Q: The target is antibiotic biosynthesis monooxygenase from Bacteroidota.

Target sequence: MFKYFIIIYLMVVLPFTINAEENVGQDMIRNDSINMEQVIRIADIEVYPEYLSDFLKAAKEIAATSIREEAGVVCLFPCQEKGDSTRFRIVEIYASQAAYQHHIQTSHFLLYKQKTLKMVRTLKLNDVTPLNVEDMTILFKRVKGIK

Starting binder: SEEEVLRLMLELAKFFAEKVKKNPKYLGFDIVPFEDPKGNPKIRVGLIQKSGSSTEEIFYEYTLEEAKKALQ

Predicted complex (target, then binder):
């Protein structure tokens, strides 16, 4: 018998900063606004051990679906720590803040969140500055033998 | 019962929605029902907050009785 089969979509992660573009009108961002205002983050996720297999499956599914379906998702590169299998680092690159906001409102993201909320012990998204912007086009070279 | 879980989830959602509304450091929240390994119903809330250059999710987990107590 399936308990809790009715999924309640009361989970909405909305930034209460209603409009970043309106804040730009307050001169918070210079007139030379960078169109490549990419959002670059390293997600730090710790998962309860009993959910590792399920989380791995869900993480692969969300990454593949997001890359395939969302032009604004530039990179979702999940890695599991060798020294601690419960720890995951994900390099996340979104084309813009708007692309990120769209991503977190997609049905595939909301289903991922519903599935994994019980599995996650800790979650932190660290905004980062890329050091080698000039080299980004060559950082992901095709590696022979990777299919 | 499923009706009781749903009712408590809606009341918790209202409580956390007001919390988010009152303090701009809170960006939103997530809420789901689940069962512990013994099959007992529980509710998990992830409260999302800004922390400097980071975003964190703070987790609250309730048995049904704990949810009732928190909502008094």
């Amino acid at each position: 018998m399936f308990k809790y089969f009715i999924i309640i979509y009361l989970m909405v992660v909305l930034p209460f900063t209603i409009n970043a573009e309106e804040n730009v009108g307050q001169d918070m961002i210079r007139n030379d606004s960078i169109n490549m205002e990419q959002v670059i983050r390293i997600a730090d996720i710790e998962v309860y051990p009993e959910y590792l297999s399920d989380f791995l499956k869900a993480a692969k599914e969300i990454a593949a679906t997001s890359i395939r379906e969302e032009a604004g998702v530039v990179c979702l590169f999940p890695c599991q720590e060798k020294g601690d299998s419960t720890r995951f680092r994900i390099v996340e690159i979104y084309a813009s803040q708007a692309a990120y906001q769209h991503h977190i409102q997609t049905s595939h993201f909301l289903l991922y969140k519903q599935k994994t909320l019980k599995m996650v012990r800790t979650l932190k998204l660290n905004d980062v500055t890329p050091l080698n912007v000039e080299d980004m086009t060559i950082l992901f070279k095709r590696v022979k033998g990777i299919k | 019962s499923e009706e009781e879980v749903l009712r408590l989830m809606l009341e918790l959602a209202k409580f956390f929605a007001e919390k988010v509304k009152k303090n701009p450091k809170y960006l939103g929240f997530d809420i789901v029902p689940f069962e512990d390994p013994k099959g007992n119903p529980k509710i998990r809330v992830g409260l999302i907050q800004k922390s400097g250059s980071s975003t964190e999710e703070i987790f609250y987990e309730y048995t049904l009785e704990e949810a009732k107590k928190a909502l008094q």

All structures and outcomes here are computed, not measured.

In the binder's first helix, E2 grazes target F2, K3 and Y4, while V32 in its first strand packs against target Q114 and L117. Is E2Y/V32L predicted to outperform the starting design at binding?

A: No, it underperforms. The tyrosine rests on target Y4 and the leucine additionally reaches target I7, so these added contacts do not explain the decline.

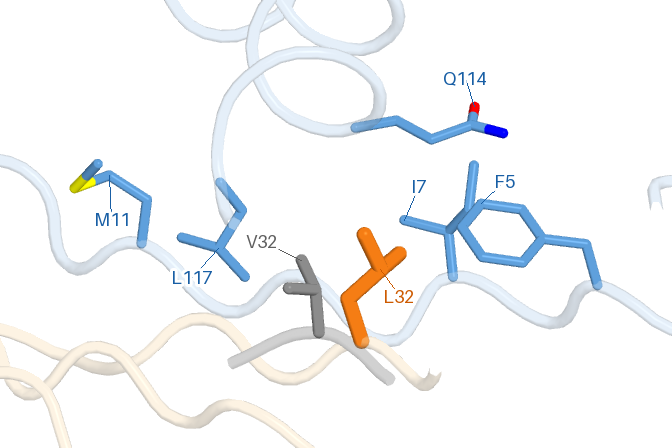
V32L is shown near target I7, Q114 and L117, with the old side chain gray, the new one orange and target residues blue. Only one of the repeated predictions is pictured each time, with dashes for its possible hydrogen bonds; the description keeps to bonds found in a majority of the models.

Q: Binder loop residue Y26 has no steady target contact, and L27 brushes target V13, L14 and P15. In what direction, if any, would Y26W/L27K move predicted binding?

A: It stays put. W26 makes no lasting contact either, and K27 only skims target V13. Both side chains seem peripheral.

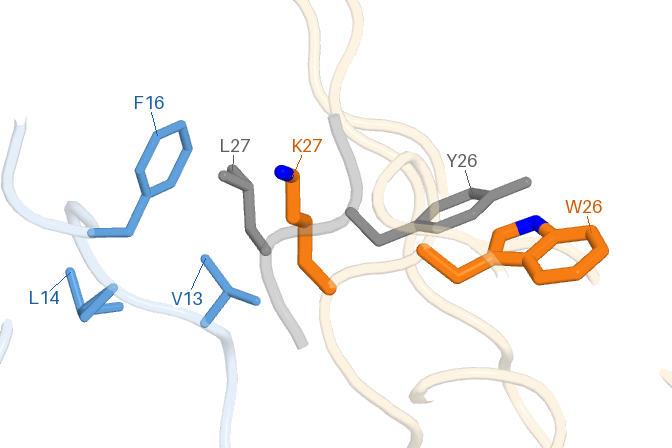
Y26W/L27K is shown with target V13, L14 and F16.

Q: Binder V32 lies against target Q114 and L117; P41, in the second strand, has no stable contact. Is V32I/P41G a predicted improvement?

A: No, it's a step backward. Isoleucine keeps valine's partners, but binder F59 loses target L117. Extra bulk or a more flexible backbone at the glycine could be responsible.

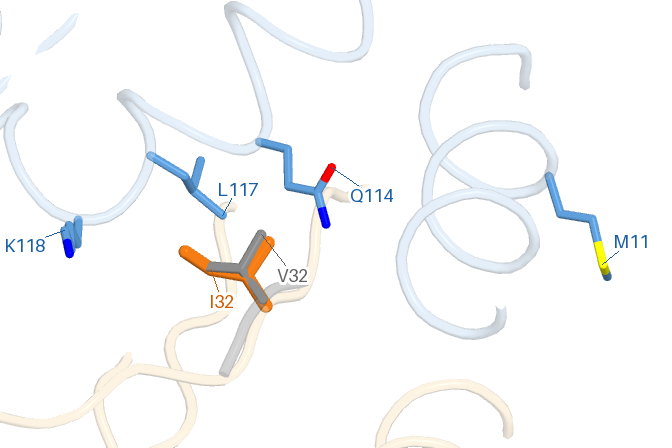
V32I is shown with target Q114, L117 and K118.

Q: V5, in the binder's first helix, makes no steady target contact. Is predicted binding impaired by V5I?

A: No, it's preserved. The added carbon just grazes target Y4, probably burying too little surface to matter.

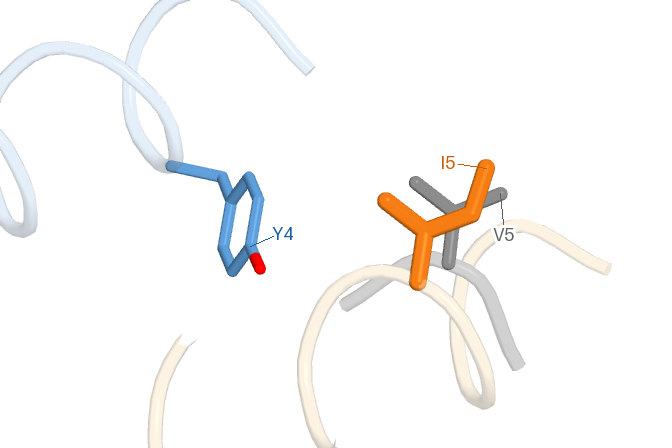
V5I is shown beside target Y4.

Q: F59, in the binder's third strand, nestles against target L117 and V120 through L123. What consequence does F59Y have for predicted binding?

A: It becomes far weaker, and the complex cannot be modelled reliably. The site may be too snug or too nonpolar for an added hydroxyl.

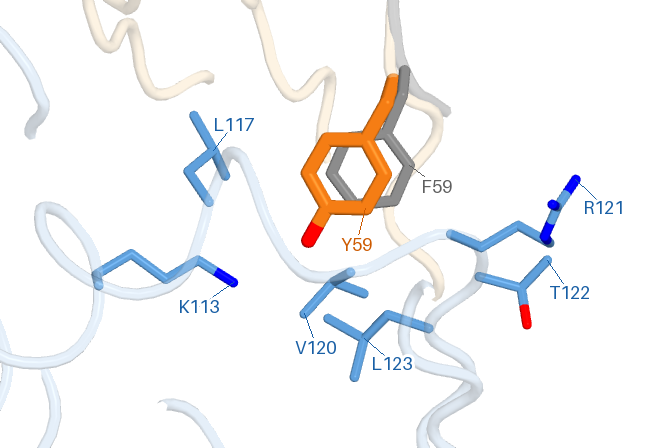
F59Y is laid onto the earlier design's pose, with target L117 and V120 through L123.

Q: In the binder's first strand, D30 touches target L117 and forms a salt bridge with K113. In its third, T55 packs and pairs backbones with target L125. Is D30Q/T55I predicted to outperform the working design?

A: No, it underperforms. Glutamine trades the salt bridge for a hydrogen bond and adds target Y9, while isoleucine keeps threonine's contacts. Neither mutation can be blamed alone.

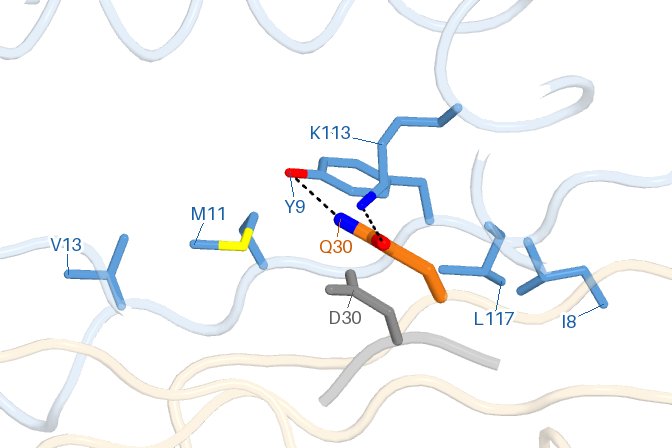
D30Q is shown with target Y9, K113 and L117.

Q: Binder T55 pairs with target L125, and nearby E57 pairs with target L123 and forms a salt bridge with K113. Which way, if any, would T55W/E57M move predicted binding?

A: Neither; it holds about level. The pose shifts, tryptophan spreads onto target V24, D27, M28 and D127, and methionine meets L117. Both backbone pairings survive, and the new packing may offset the lost salt bridge.

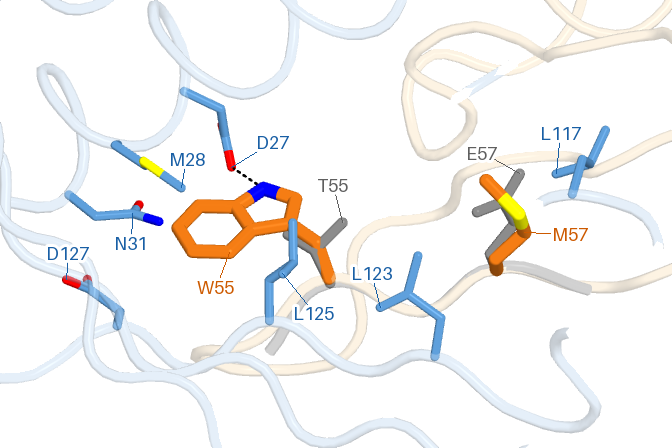
T55W/E57M is shown with target D27, M28, L117, L123 and L125, the old binder laid onto the new pose.

Q: Binder P33 has no steady contact. R44, in the second strand, hydrogen-bonds to the backbone of target L117 and V120 and leans on K118. Is P33W/R44L a predicted improvement?

A: No, it's a large step backward. The pose shifts, with tryptophan on target K3 and leucine on L117 and K118. Leucine's side chain cannot make arginine's hydrogen bonds, a likely cost, though P33W may contribute.

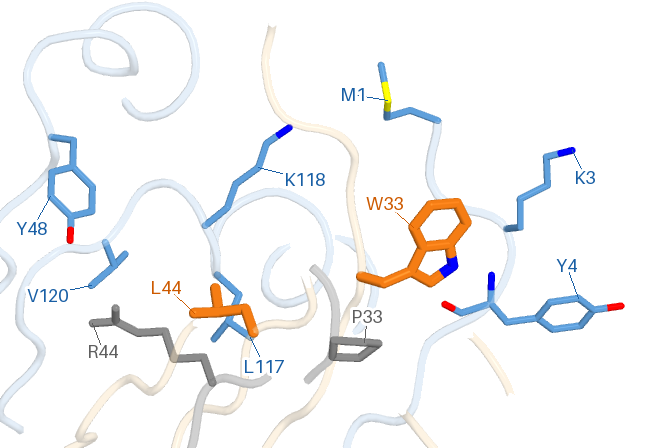
P33W/R44L is shown with target K3, L117, K118 and V120.

Q: Binder D30 has its salt bridge to target K113 and its contact with L117. Is predicted binding impaired by D30A?

A: Not at all; it's enhanced, and this mutant becomes the working design. Alanine packs against target Y9, K113 and L117, while binder F29 gains target I8 and binder P33 gains target F2. A small nonpolar residue may let the target's N-terminal stretch settle closer, outweighing the salt bridge.

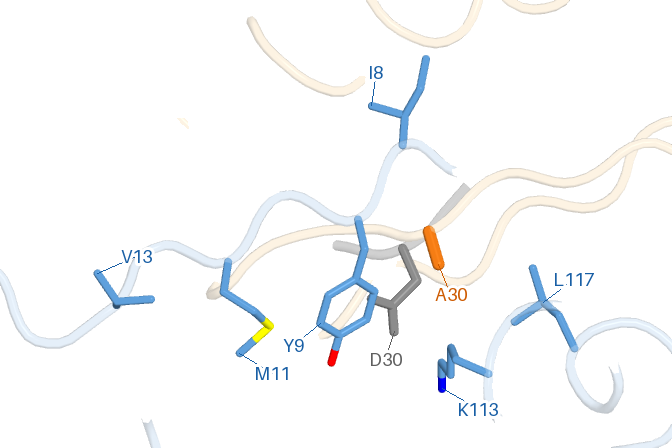
D30A is shown with target Y9, K113 and L117.

Q: Binder A30 now touches target Y9, K113 and L117, and E35, further along the strand, touches target M1. What does A30F/E35F do to predicted binding?

A: It weakens it. The ring at 30 adds target F109 and the ring at 35 adds target F2, but binder R44 loses target K118. Crowding at 30 is plausible, though unproven with both changed.

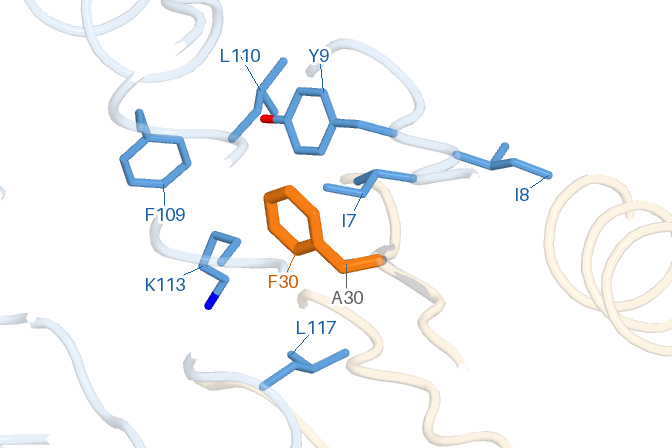
A30F is shown with target Y9, F109, K113 and L117.

Q: Binder V32 sits within its strand against target Q114 and L117. Is V32P predicted to outperform the working design?

A: No, it falls far short, with no dependable model of the complex. Proline lacks a backbone NH and restricts backbone angles, so it probably distorts the strand.

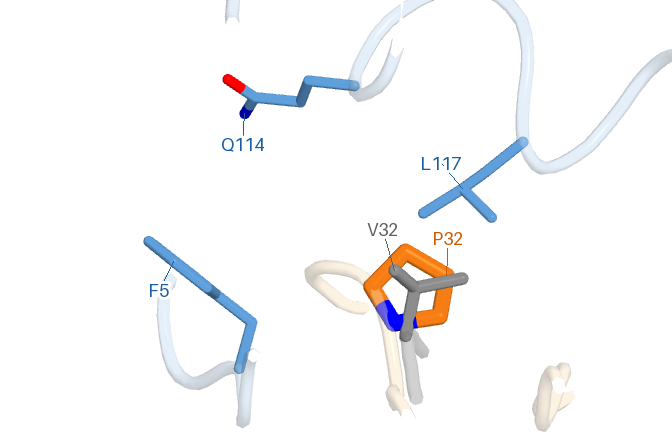
V32P is shown with target F5, Q114 and L117.

Q: Binder F29 packs against target I8 and L10 and pairs backbones with L10. Binder R44 bonds to the backbone of target L117 and V120. In what direction, if any, would F29W/R44P move predicted binding?

A: Sharply downward, leaving no trustworthy pose. Proline removes arginine's hydrogen-bonding group and may disrupt the second strand, but the larger ring at 29 could also interfere.

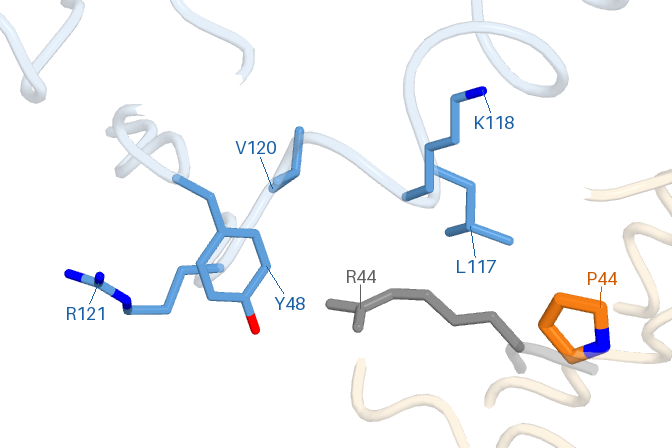
R44P is shown with target L117, K118 and V120.

Q: I48, in the binder's second strand, skims target Y9 and M11; L64, in its second helix, has no steady contact. Is I48A/L64P a predicted improvement?

A: Yes, an improvement, and both mutations carry forward. Alanine only grazes target M11, and proline has no lasting contact. Binder M9 gains target I8, while binder F29 loses it and A30 loses target L117. Less bulk at 48 might ease the fit, but the credit cannot be divided.

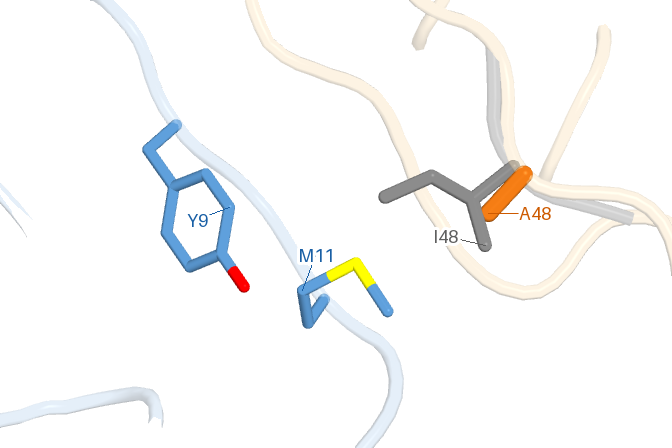
I48A is shown with target Y9 and M11.

Q: Binder L10, in the first helix, brushes target I8, and binder A48 brushes target M11. Is predicted binding impaired by L10F/A48L?

A: Yes, impaired. Leucine packs against target M11 and phenylalanine still only grazes I8. Despite a new salt bridge from binder K50 to target D127, binder M9 loses target I8 and P33 loses target I6. Either larger side chain might displace that stretch.

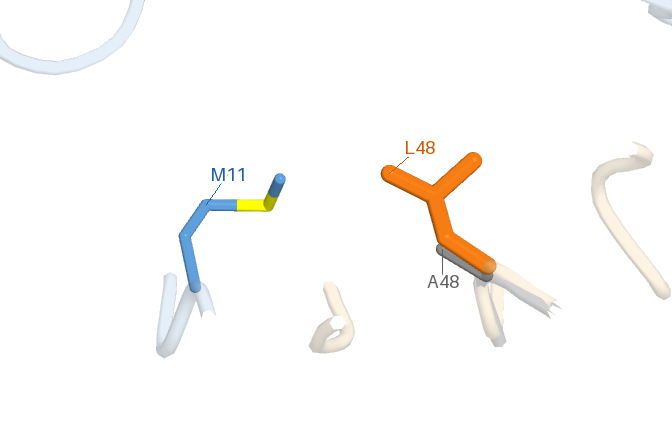
A48L is shown beside target M11.

Q: A13, in the binder's first helix, rests on target I8. What consequence does A13M have for predicted binding?

A: Binding becomes weaker. Methionine meets target Y9 instead, and binder E2, M9 and F29 lose their packing on target F2, I8 and L10, respectively. The longer side chain probably nudges this segment out of place.

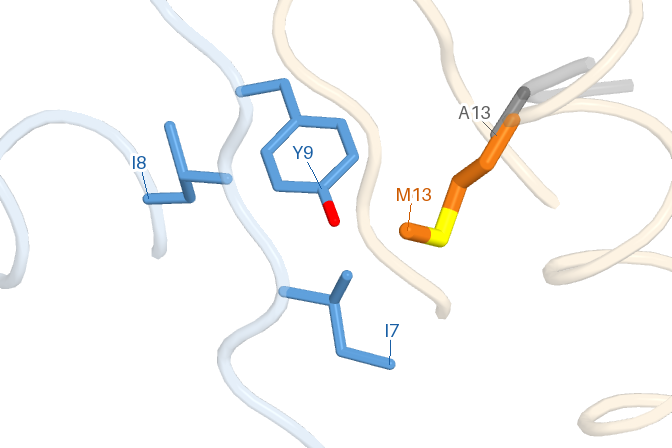
A13M is shown with target I7, I8 and Y9.

Q: Binder L10 skims target I8, while F59 fits against target L117 and V120 through L123. Is L10Y/F59W predicted to outperform the working design?

A: No, it underperforms severely, and the binder cannot be placed with confidence. Given F59Y, an oversized ring at 59 is the likelier cause, although L10Y is not tested alone.

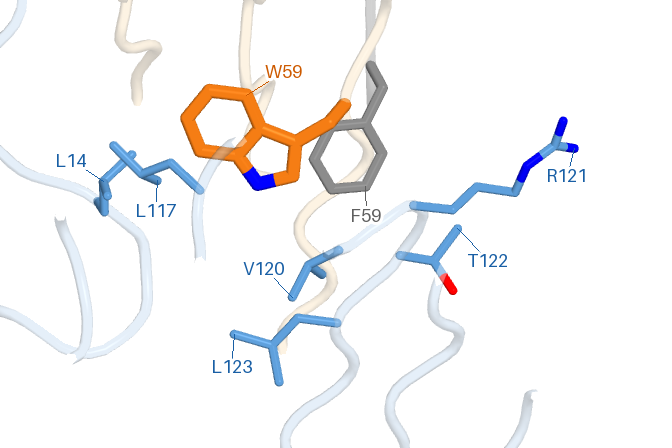
F59W is shown with target L117 and V120 through L123.

Q: Binder A48 makes only glancing contact with target M11. Which way, if any, would A48Y move predicted binding?

A: Downward. Tyrosine packs against target M11 and K113 and hydrogen-bonds to K113, but binder F29 and I31 lose their backbone bonds to target L10 and I8. The ring seems to gain its contacts at the expense of strand pairing.

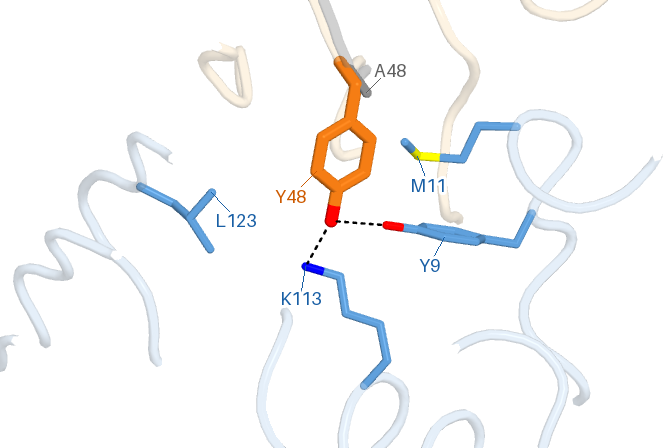
A48Y is shown with target Y9, M11 and K113.

Q: Which design is best overall?

A: The D30A/I48A/L64P mutant, which has a confidently modelled interface and is predicted to bind far better than the start.

Final binder: SEEEVLRLMLELAKFFAEKVKKNPKYLGFAIVPFEDPKGNPKIRVGLAQKSGSSTEEIFYEYTPEEAKKALQ

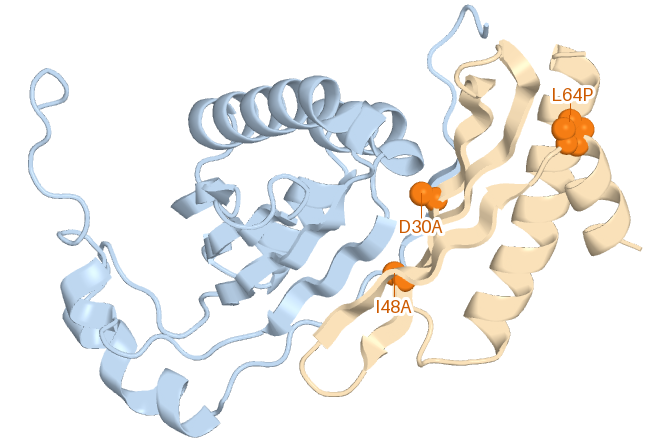
The final complex is shown with the target pale blue, the binder pale orange and the changed side chains as orange spheres.

Q: What does this target want from a binder?

A: The predictions favor strand pairing in two places: binder L27, F29 and I31 with target V12, L10 and I8, and binder S53, T55 and E57 with target D127, L125 and L123. Around target L117, they favor phenylalanine at binder 59, valine at 32 and arginine at 44 to reach the target's backbone, though the evidence for arginine comes only from double mutants.

Near target I8, Y9 and M11, they favor alanine at binder 13, 30 and 48, which seems to leave room for the target's strand. Binder positions 5, 26 and 27 tolerate the side chains tried, as do 55 and 57 when changed together. The predictions argue against larger rings at 59, introducing proline into the strands, and bulk that gains local contacts while breaking backbone pairing.